Reshaping a minibinder for a bacterial GHMP kinase domain protein

The starting design is an 89-residue minibinder that lays its second and third helices against a bacterial GHMP kinase N-terminal domain-containing protein. All structures and binding effects here come from computation, not experiment.

Target: MSIDFTCKAFGKCIIAGEHAVLRGVPAVVFPIQSRNLDLSYSRGEQPLELRLVGDHGKELQLLVWGVLEKACELKGIKRTDLKGTLLLESSIPVGAGMGASAALCVALTRWLGYLGYVVEDDYYEFARNLENLFHGESSGVDIAVALSGEGLRFVRNGEKKPLTPAWKPHWYISYSGKRGVTVDAVNKVKDLLLKNPAVGEQIDQQMAEAVSILETALKMDEKTGLPVLAKALTLAGDCFEKWDLNEGEPAKHIAWLKSQGALAVKPTGSGGGGYVLSLWTALPPAEIQSHLIPC

Starting design: MDDDDDRKEELRILYEEMKILREIFEEFEENGTIDDEEFDDLSEMLLELFEKYFYLYYDYPDDSDDDEFPTFRKLLRRMFRLFYRYIDF

Modelled complex:
């Protein structure tokens, strides 16, 4: 079977800025080069056939059909005009806060662009509109990273500026052992802001400071930048403690990584479960590498 | 044999199935609890229904001549959004 079109979209890792980004604090987000969605398309006369390979579940299958239905509505596409074989291979864990839904939206947007339905200048906004199916109004950060494939400094409803580190940190993500629920975490922080606005504002300012230190550290030399980066991640991680989003299994996993030699560890994404980000001086010990996904 | 009448009957059946699934899902949301097995069962039911919807219209134009078409699409999309509130992405 000949392949007529291919594209790739990346998963993402939020380094710092989680939650506070909703109130205007910048976030720093990087693609996970080792976790991506590959789309391959072969023309044909048959009704569109979807083939899903790699690590996926019923949720990814449903995502594909839901996104296609919304795309057809947005562009007036007749479903009978979609023909051939669409092969999707994803290594992005679903339900893990790594942007699987955004990667899918970007990949399908590029495919529809190949078919002539979307012009490239519209890819970002079209993919963001597709993502709104899942989250109401998308901030667009996951779409921006999945589309560009580069690190970004992101301000909600504002700047999406490329961020190119001067050195490559030894940073990894790993599963905390507990599933995260983003809406619960967001509501918990919102409730704190309602009950104690002064404390909520102080935590947001602490996250803003962490992001500023992080940006500086990534532009320094590795030797001087590494301890500064560790400080930034520790400061950002403390925000999750103050939001009460670091208890139980996630807290145990963070403590374990520190005991193994990690310089700094923090939740990544919404917190309360899911994945954590760990920073190391060098390659982590071999016996724990199977738990770690390079960023 | 009238293909329009058969198509309308299939759409009506699918619409009734969608209503039943929506009521089951909304009952779980209202009660505030759903376990992993229940979630997997509902996701499979919704996937099957959506695949029937998507492929059923291959041989017919996807247009808005039929009032049940626009209503079914809106219902399916609303149920899809309700379903995804329980998936952490």
């Amino acid at each position: 079977m000949s392949i007529d079109f291919t594209c790739k979209a990346f998963g993402k890792c939020i380094i710092a800025g989680e939650h506070a980004v909703l109130r205007g604090v910048p976030a720093v987000v990087f693609p996970i080069q080792s976790r991506n969605l590959d789309l391959s398309y072969s023309r044909g006369e048959q009704p569109l056939e979807l083939r899903l390979v790699g690590d996926h579940g019923k949720e990814l299958q449903l995502l594909v059909w839901g996104v296609l239905e919304k795309a057809c509505e947005l562009k007036g596409i007749k479903r009978t005009d979609l023909k051939g074989t669409l092969l999707l291979e994803s290594s992005i864990p679903v339900g893990a806060g790594m942007g699987a839904s955004a990667a899918l939206c970007v990949a399908l947007t590029r495919w529809l662009g190949y078919l002539g339905y979307v012009v490239e200048d519209d890819y970002y906004e079209f993919a963001r509109n597709l993502e709104n199916l899942f989250h109401g109004e998308s901030s667009g950060v996951d779409i921006a990273v999945a589309l560009s494939g580069e690190g970004l400094r992101f301000v909600r409803n504002g700047e999406k500026k490329p961020l190119t580190p001067a050195w490559k940190p030894h940073w990894y993500i790993s599963y905390s052992g507990k599933r995260g629920v983003t809406v619960d975490a967001v509501n918990k922080v919102k409730d704190l802001l309602l009950k104690n606005p002064a404390v909520g504002e102080q935590i947001d300012q602490q996250m803003a400071e962490a992001v500023s230190i992080l940006e500086t550290a990534l532009k320094m030399d590795e030797k001087t930048g590494l301890p500064v980066l560790a400080k930034a991640l520790t400061l950002a991680g403390d925000c999750f403690e103050k939001w009460d989003l670091n208890e139980g299994e996630p807290a145990k996993h963070i403590a374990w990584l520190k005991s193994q030699g990690a310089l700094a560890v923090k939740p990544t994404g919404s917190g309360g479960g899911g994945y954590v980000l760990s920073l190391w001086t060098a390659l982590p010990p071999a016996e724990i590498q199977s738990h770690l996904i390079p960023c | 044999m009238d293909d329009d009448d058969d198509r309308k009957e299939e759409l009506r059946i699918l619409y009734e199935e969608m209503k039943i699934l929506r009521e089951i899902f909304e009952e779980f949301e209202e009660n505030g609890t759903i376990d992993d097995e229940e979630f997997d069962d509902l996701s499979e039911m919704l996937l099957e229904l959506f695949e029937k919807y998507f492929y059923l219209y291959y041989d017919y134009p996807d247009d808005s001549d039929d009032d049940e078409f626009p209503t079914f699409r809106k219902l399916l999309r609303r149920m899809f959004r309700l379903f995804y509130r329980y998936i952490d992405f």

The binder's L46, L47, F80 and F83 gather around the target's L62, while its F50 and F54 rest on the target's W65. Binder E44 forms a salt bridge with target K58, and binder R77 with target E69 and E73. The tail ends in F89, beside the target's V94 and S101. Each candidate mutates the binder and is compared with the baseline, the best design so far.

Is Y58→V/Y60→H/Y84→F/F89→L an improvement on the starting design? Prediction: no, it's on par. F84 keeps the tyrosine's contacts with target L63 and F134, suggesting the hydroxyl is dispensable. L89 gains a backbone hydrogen bond to target A100, while V58 trades target P47, T80 and K83 for R79. The baseline stays.

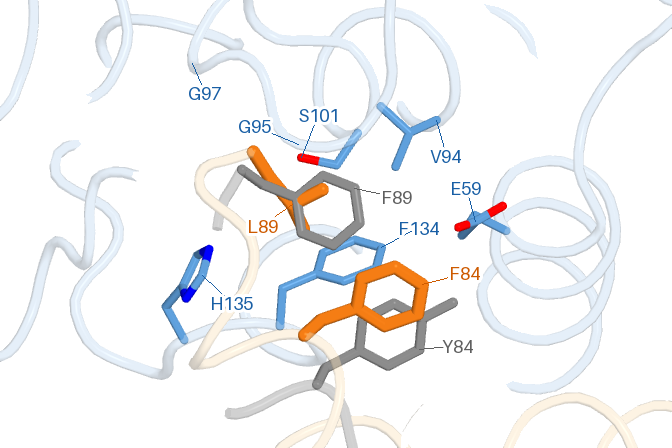
F89→L and Y84→F near target V94, S101 and F134, with old side chains gray, new ones orange and target residues blue. Dashes in these pictures mark polar contacts in a single prediction; the description keeps to bonds found in a majority of the models.

Does Y53→E/Y55→K/Y57→F/Y84→W hurt or help binding? Prediction: it hurts. The candidate has no reliable placement on the target. Y53 had hydrogen-bonded to target R79, and tryptophan may be too bulky beside target L63 and F134, but neither cause is isolated.

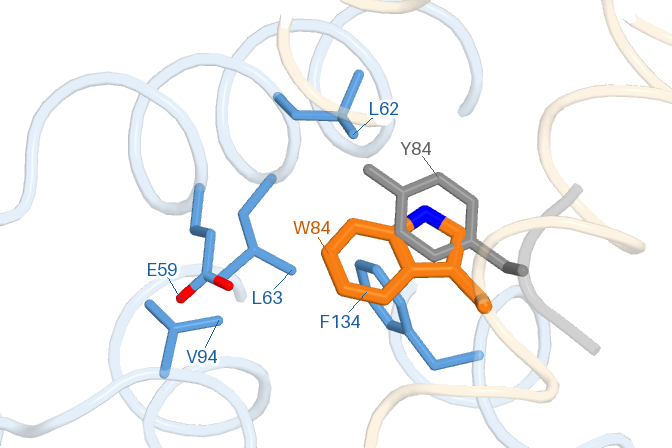
Y84→W near target L62, L63 and F134.

Does L46→K/R81→H/I87→M/F89→L strengthen the binder's hold? Prediction: no, binding gets weaker. The binding position becomes uncertain. One suspect is K46, which puts a charge where leucine met the target's greasy L62.

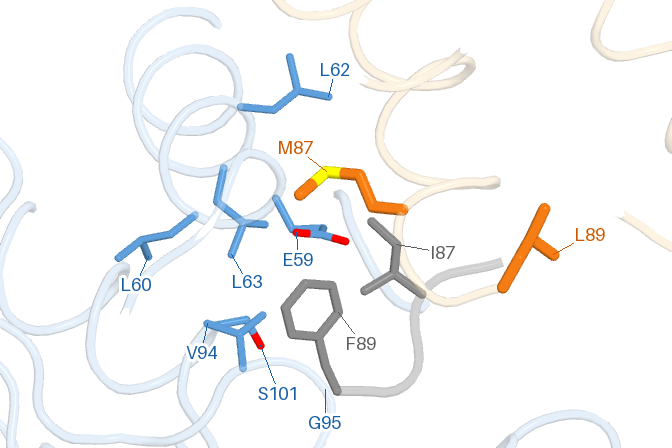
F89→L and I87→M near target L63, V94 and S101, with the candidate laid onto the earlier pose.

Does F50→N/F54→M/D59→Q/R77→T damage the interface? Prediction: no, binding likely holds. M54 still covers target W65, but N50 only grazes it, and T77 gives up the salt bridges to target E69 and E73. The contacts don't explain why these losses cost so little. The baseline is unchanged.

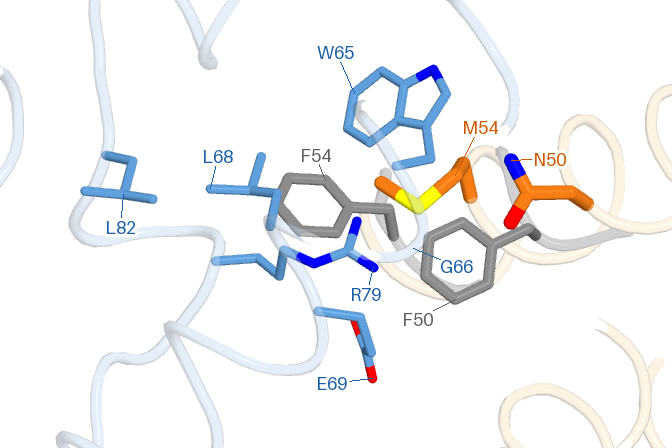
F54→M and F50→N near target W65 and R79.

Does E44→Y/F50→M/Y58→L/R73→P help or hurt? Prediction: it hurts. No convincing complex emerges. Y44 cannot keep the salt bridge to target K58, and proline, lacking a backbone NH, may disrupt the binder's third helix.

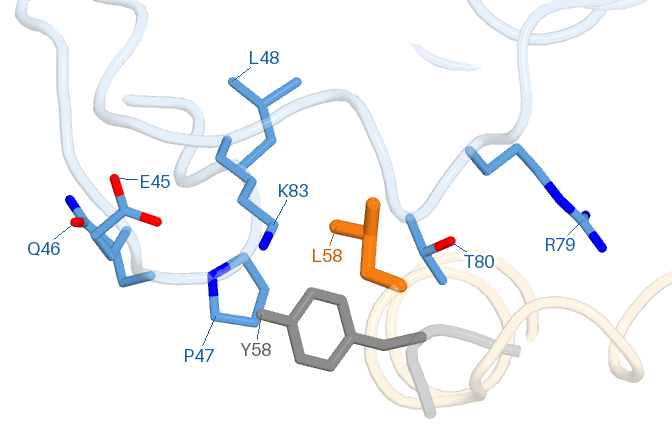
Y58→L near target P47, T80 and K83.

Is L47→Y/F89→L an improvement on the baseline? Prediction: no, it's about level. Y47 keeps target L62 and exchanges Q61 for K58 and E59, while L89 slips from target V94 and S101 to G95. Contacts move without an evident gain, and neither mutation is kept.

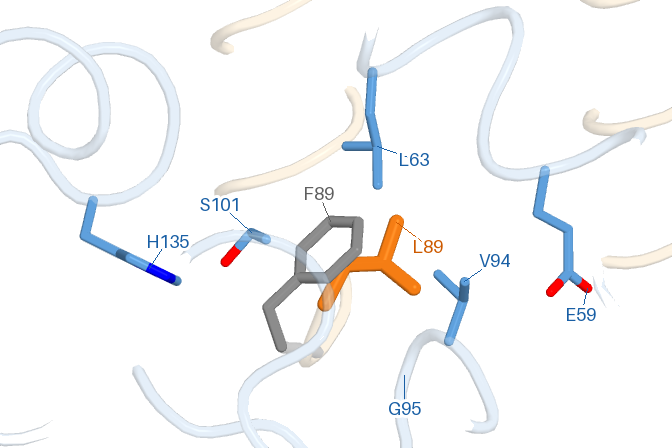
F89→L near target V94, G95 and S101.

Does F54→K/Y55→F/D62→E/F89→Y hurt or help binding? Prediction: neither. K54 still lies against target W65, presumably using its long carbon chain. E62 loses the salt bridge to target R79 and touches K78, and Y89 swaps target V94 for H135. The starting design remains the baseline.

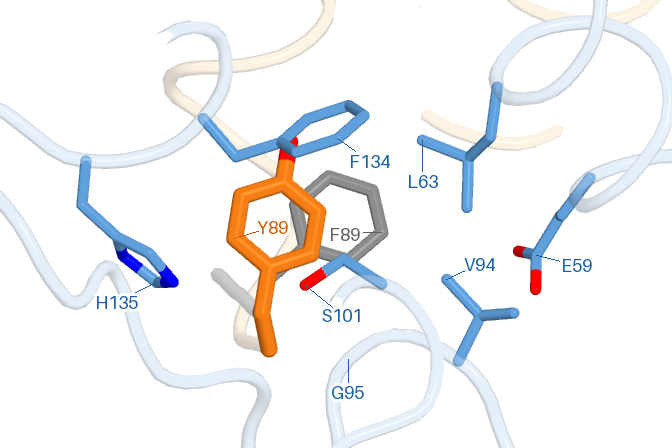
F89→Y near target V94, S101 and H135.

Does F39→W/S64→Y/R77→Y/Y84→F strengthen the binder's hold? Prediction: yes, it strengthens binding. Where arginine formed salt bridges, Y77 lies across target E69, K70, E73 and L133 and hydrogen-bonds to E73. A ring with a polar tip plausibly suits this mix of charges and hydrocarbon. W39 adds a hydrogen bond to target E59, F84 also reaches target L62, and Y64 makes no lasting contact. All four mutations enter the baseline.

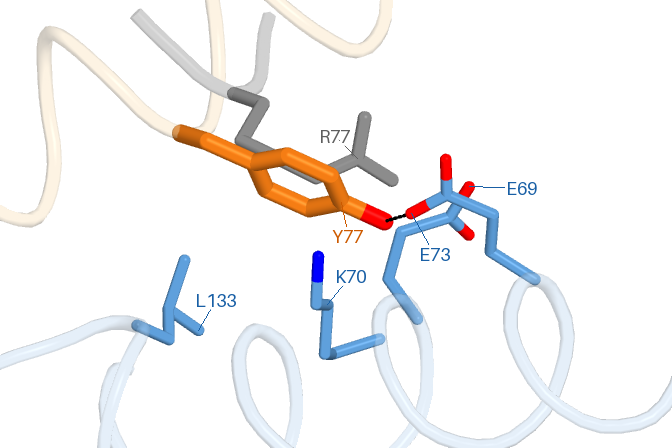
R77→Y beside target E69, K70, E73 and L133.

Does Y58→W/R73→Y/Y77→V/F89→Q damage the interface? Prediction: yes, binding likely suffers. The binder finds no dependable position. Valine cannot reproduce Y77's reach or hydrogen bond, Y73 removes a salt bridge to target E69, and Q89 puts a polar group where a ring met target F134. Any of these could matter.

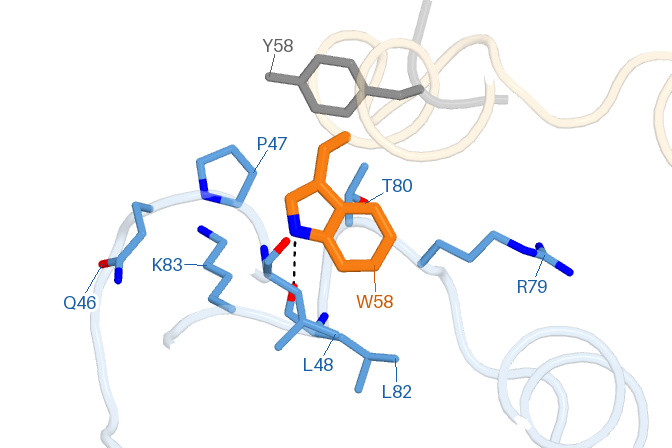
Y58→W near target P47, R79 and T80.

Does I34→K/D35→N/Y58→F/F80→W help or hurt? Prediction: it hurts. W80 hydrogen-bonds to the backbone of target L62 and touches W65, but loses the phenylalanine's packing against target L62, L133 and F134. The larger ring may fit poorly here. F58 also shifts from target P47 to R79, and binder W39 loses its hydrogen bond.

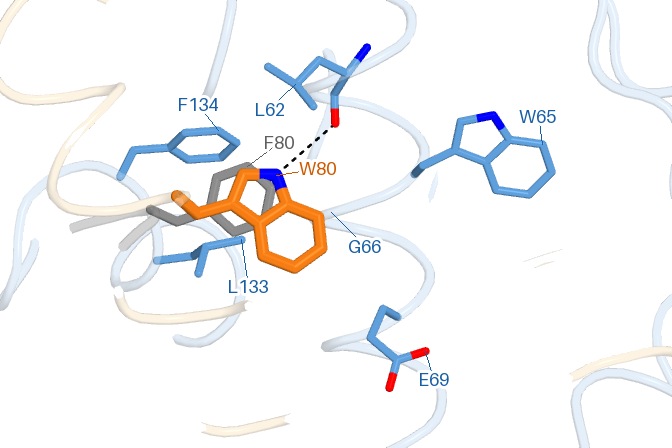
F80→W among target L62, W65, G66 and F134.

Is L47→W/P61→D/Y77→R/F83→W an improvement on the baseline? Prediction: no, it's a step backward. The modelled placement is unreliable. Restoring arginine removes the Y77 ring, and two tryptophans replace residues that touched target L62, possibly crowding it.

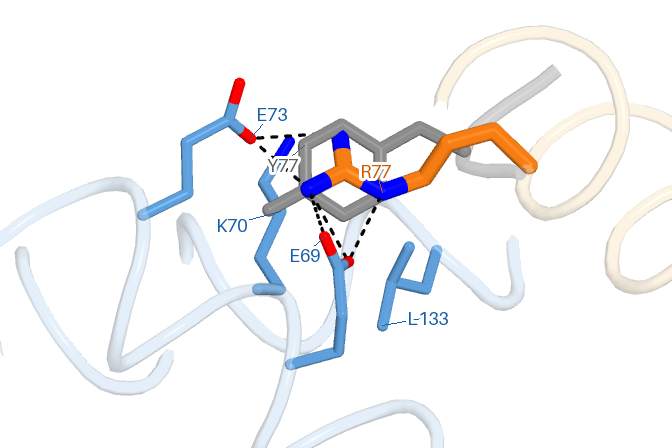
Y77→R near target E69, K70, E73 and L133.

Does L46→W/F54→V/F69→Y/R85→H hurt or help binding? Prediction: neither. W46 keeps the leucine's contact with target L62, so this position seems to accept a larger hydrophobic group. V54 loses target R79 but still touches W65. Nothing carries forward.

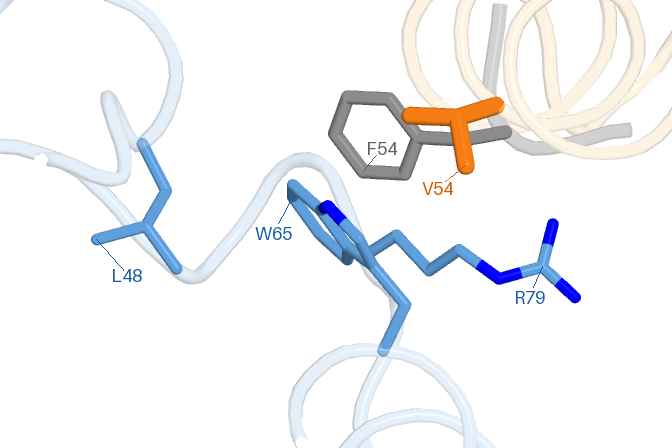
F54→V near target W65 and R79.

Does F50→W/Y57→D/F80→L/F89→L strengthen the binder's hold? Prediction: yes, binding gets stronger. W50 keeps target W65 and trades L62 for G66, while the smaller L80 retains target L62 and G66 but releases L133 and F134. Shrinking one side chain may make room for the other. L89 adds target L63 and a backbone hydrogen bond to G99, though this mutation brought no gain in earlier combinations. D57 leaves target R79. The set becomes the new baseline.

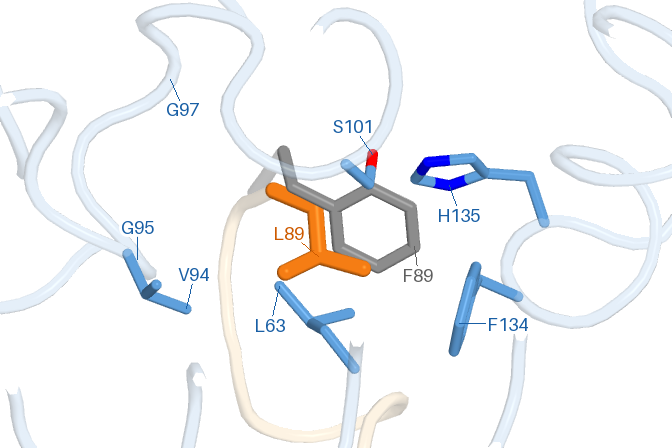
F89→L among target L63, S101, F134 and H135.

Does D59→S/F83→S damage the interface? Prediction: yes, binding likely suffers. Neither serine keeps a steady contact. D59 only brushed the target's K78 to T80, whereas F83 pressed against target E59 and L62, so the missing ring is the likelier cause.

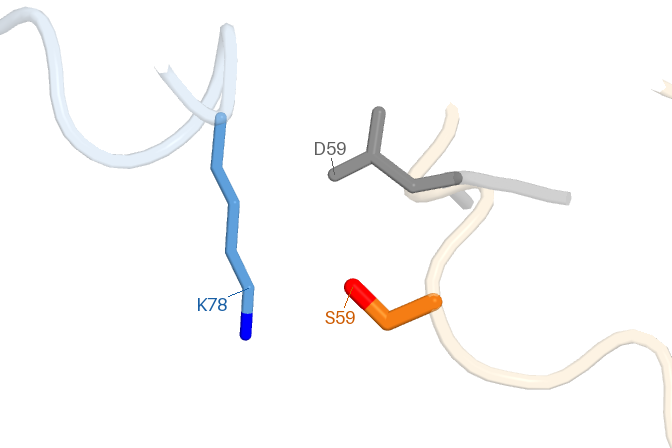
D59→S near target K78, with the old binder laid onto the new pose.

Does D4→E/W39→Y/F54→L/Y86→F help or hurt? Prediction: neither. L54 preserves the contacts with target W65 and R79, so an aromatic ring appears optional there. Y39 hydrogen-bonds to target E59, which W39 only skims in this baseline, without a net gain. The baseline stands.

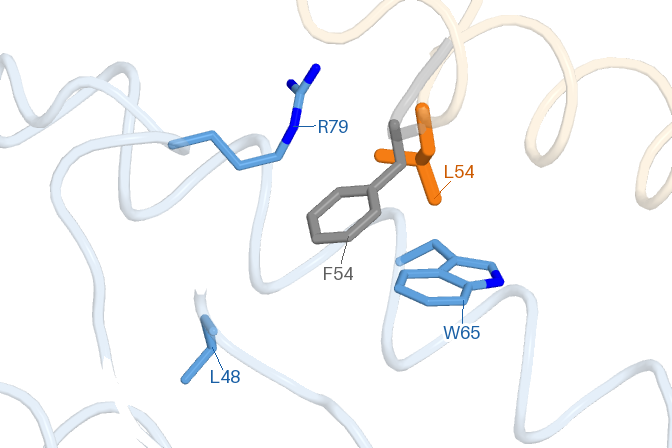
F54→L near target W65 and R79.

Is F54→S/R73→A an improvement on the baseline? Prediction: no, it's a large step backward. The binder no longer settles into a credible position. Serine offers target W65 less hydrocarbon than the methionine, lysine, valine or leucine tolerated earlier, and alanine removes R73's salt bridge to target E69. Either loss, or both, could be responsible.

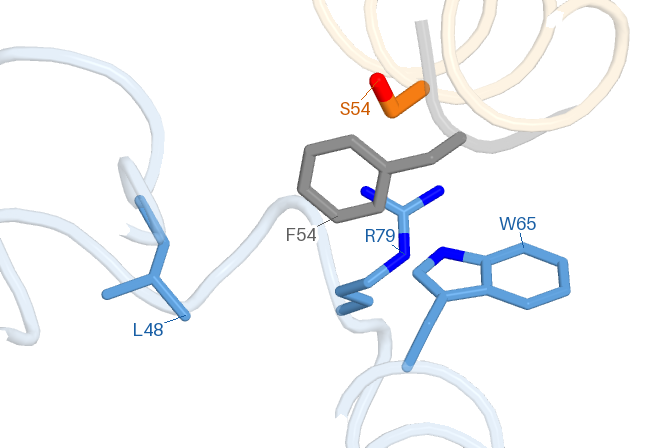
F54→S near target W65 and R79.

Does S43→K/L47→Y hurt or help binding? Prediction: it helps, by a large margin. Serine touched only target K58, whereas K43 also reaches target E59 and forms a salt bridge with it. Y47 keeps target K58 and Q61 and trades L62 for W65, adding aromatic contact. Binder D40 loses its salt bridge to target K58. Since L47→Y was in a neutral candidate earlier, the lysine may be important, though the background has also changed. Both mutations are kept.

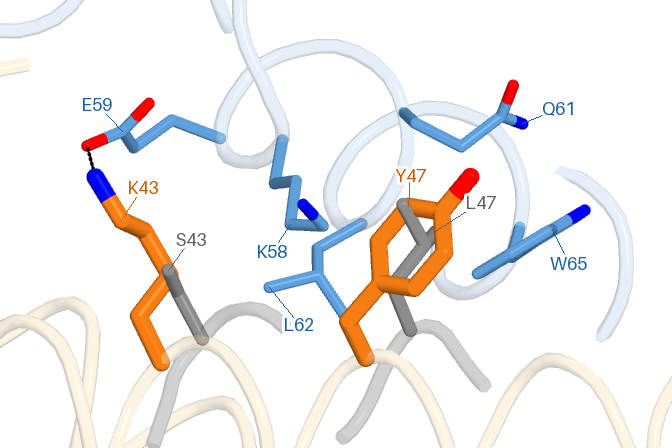
L47→Y and S43→K beside target K58, E59, Q61 and W65.

This last candidate is the best overall, with a confidently modelled interface and far better predicted binding than the start. It carries F39→W/S43→K/L47→Y/F50→W/Y57→D/S64→Y/R77→Y/F80→L/Y84→F/F89→L.

Final design: MDDDDDRKEELRILYEEMKILREIFEEFEENGTIDDEEWDDLKEMLYELWEKYFYLDYDYPDDYDDDEFPTFRKLLYRMLRLFFRYIDL

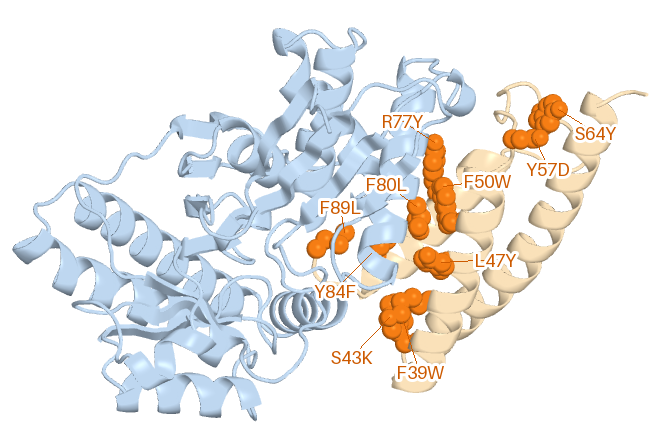
The final complex, with the target pale blue, the binder pale orange and mutated side chains as orange spheres.

The predictions favor a hydrophobic core framed by matched polar partners, though mutations came in groups and individual roles are inferred. Around the target's L62 and L63, they favor nonpolar side chains at binder positions 46, 80, 83 and 84. The target's W65 is best served by binder Y47 and W50, with a side chain offering some hydrocarbon at 54.

At the edges, the favored binder pairs K43 with target E59, E44 with target K58 and R73 with target E69, and lays Y77 across target K70, E73 and L133. Its tail tucks L89 against target L63 and F134, while the backbone of binder D88 and L89 hydrogen-bonds to the target's glycine-rich loop from G95 to A100.

The changes to avoid are those found only in candidates predicted to bind worse: serine at binder 54 or 83, lysine at 46, tryptophan at 47, 80, 83 or 84, and giving up E44, R73 or, once it is in place, Y77.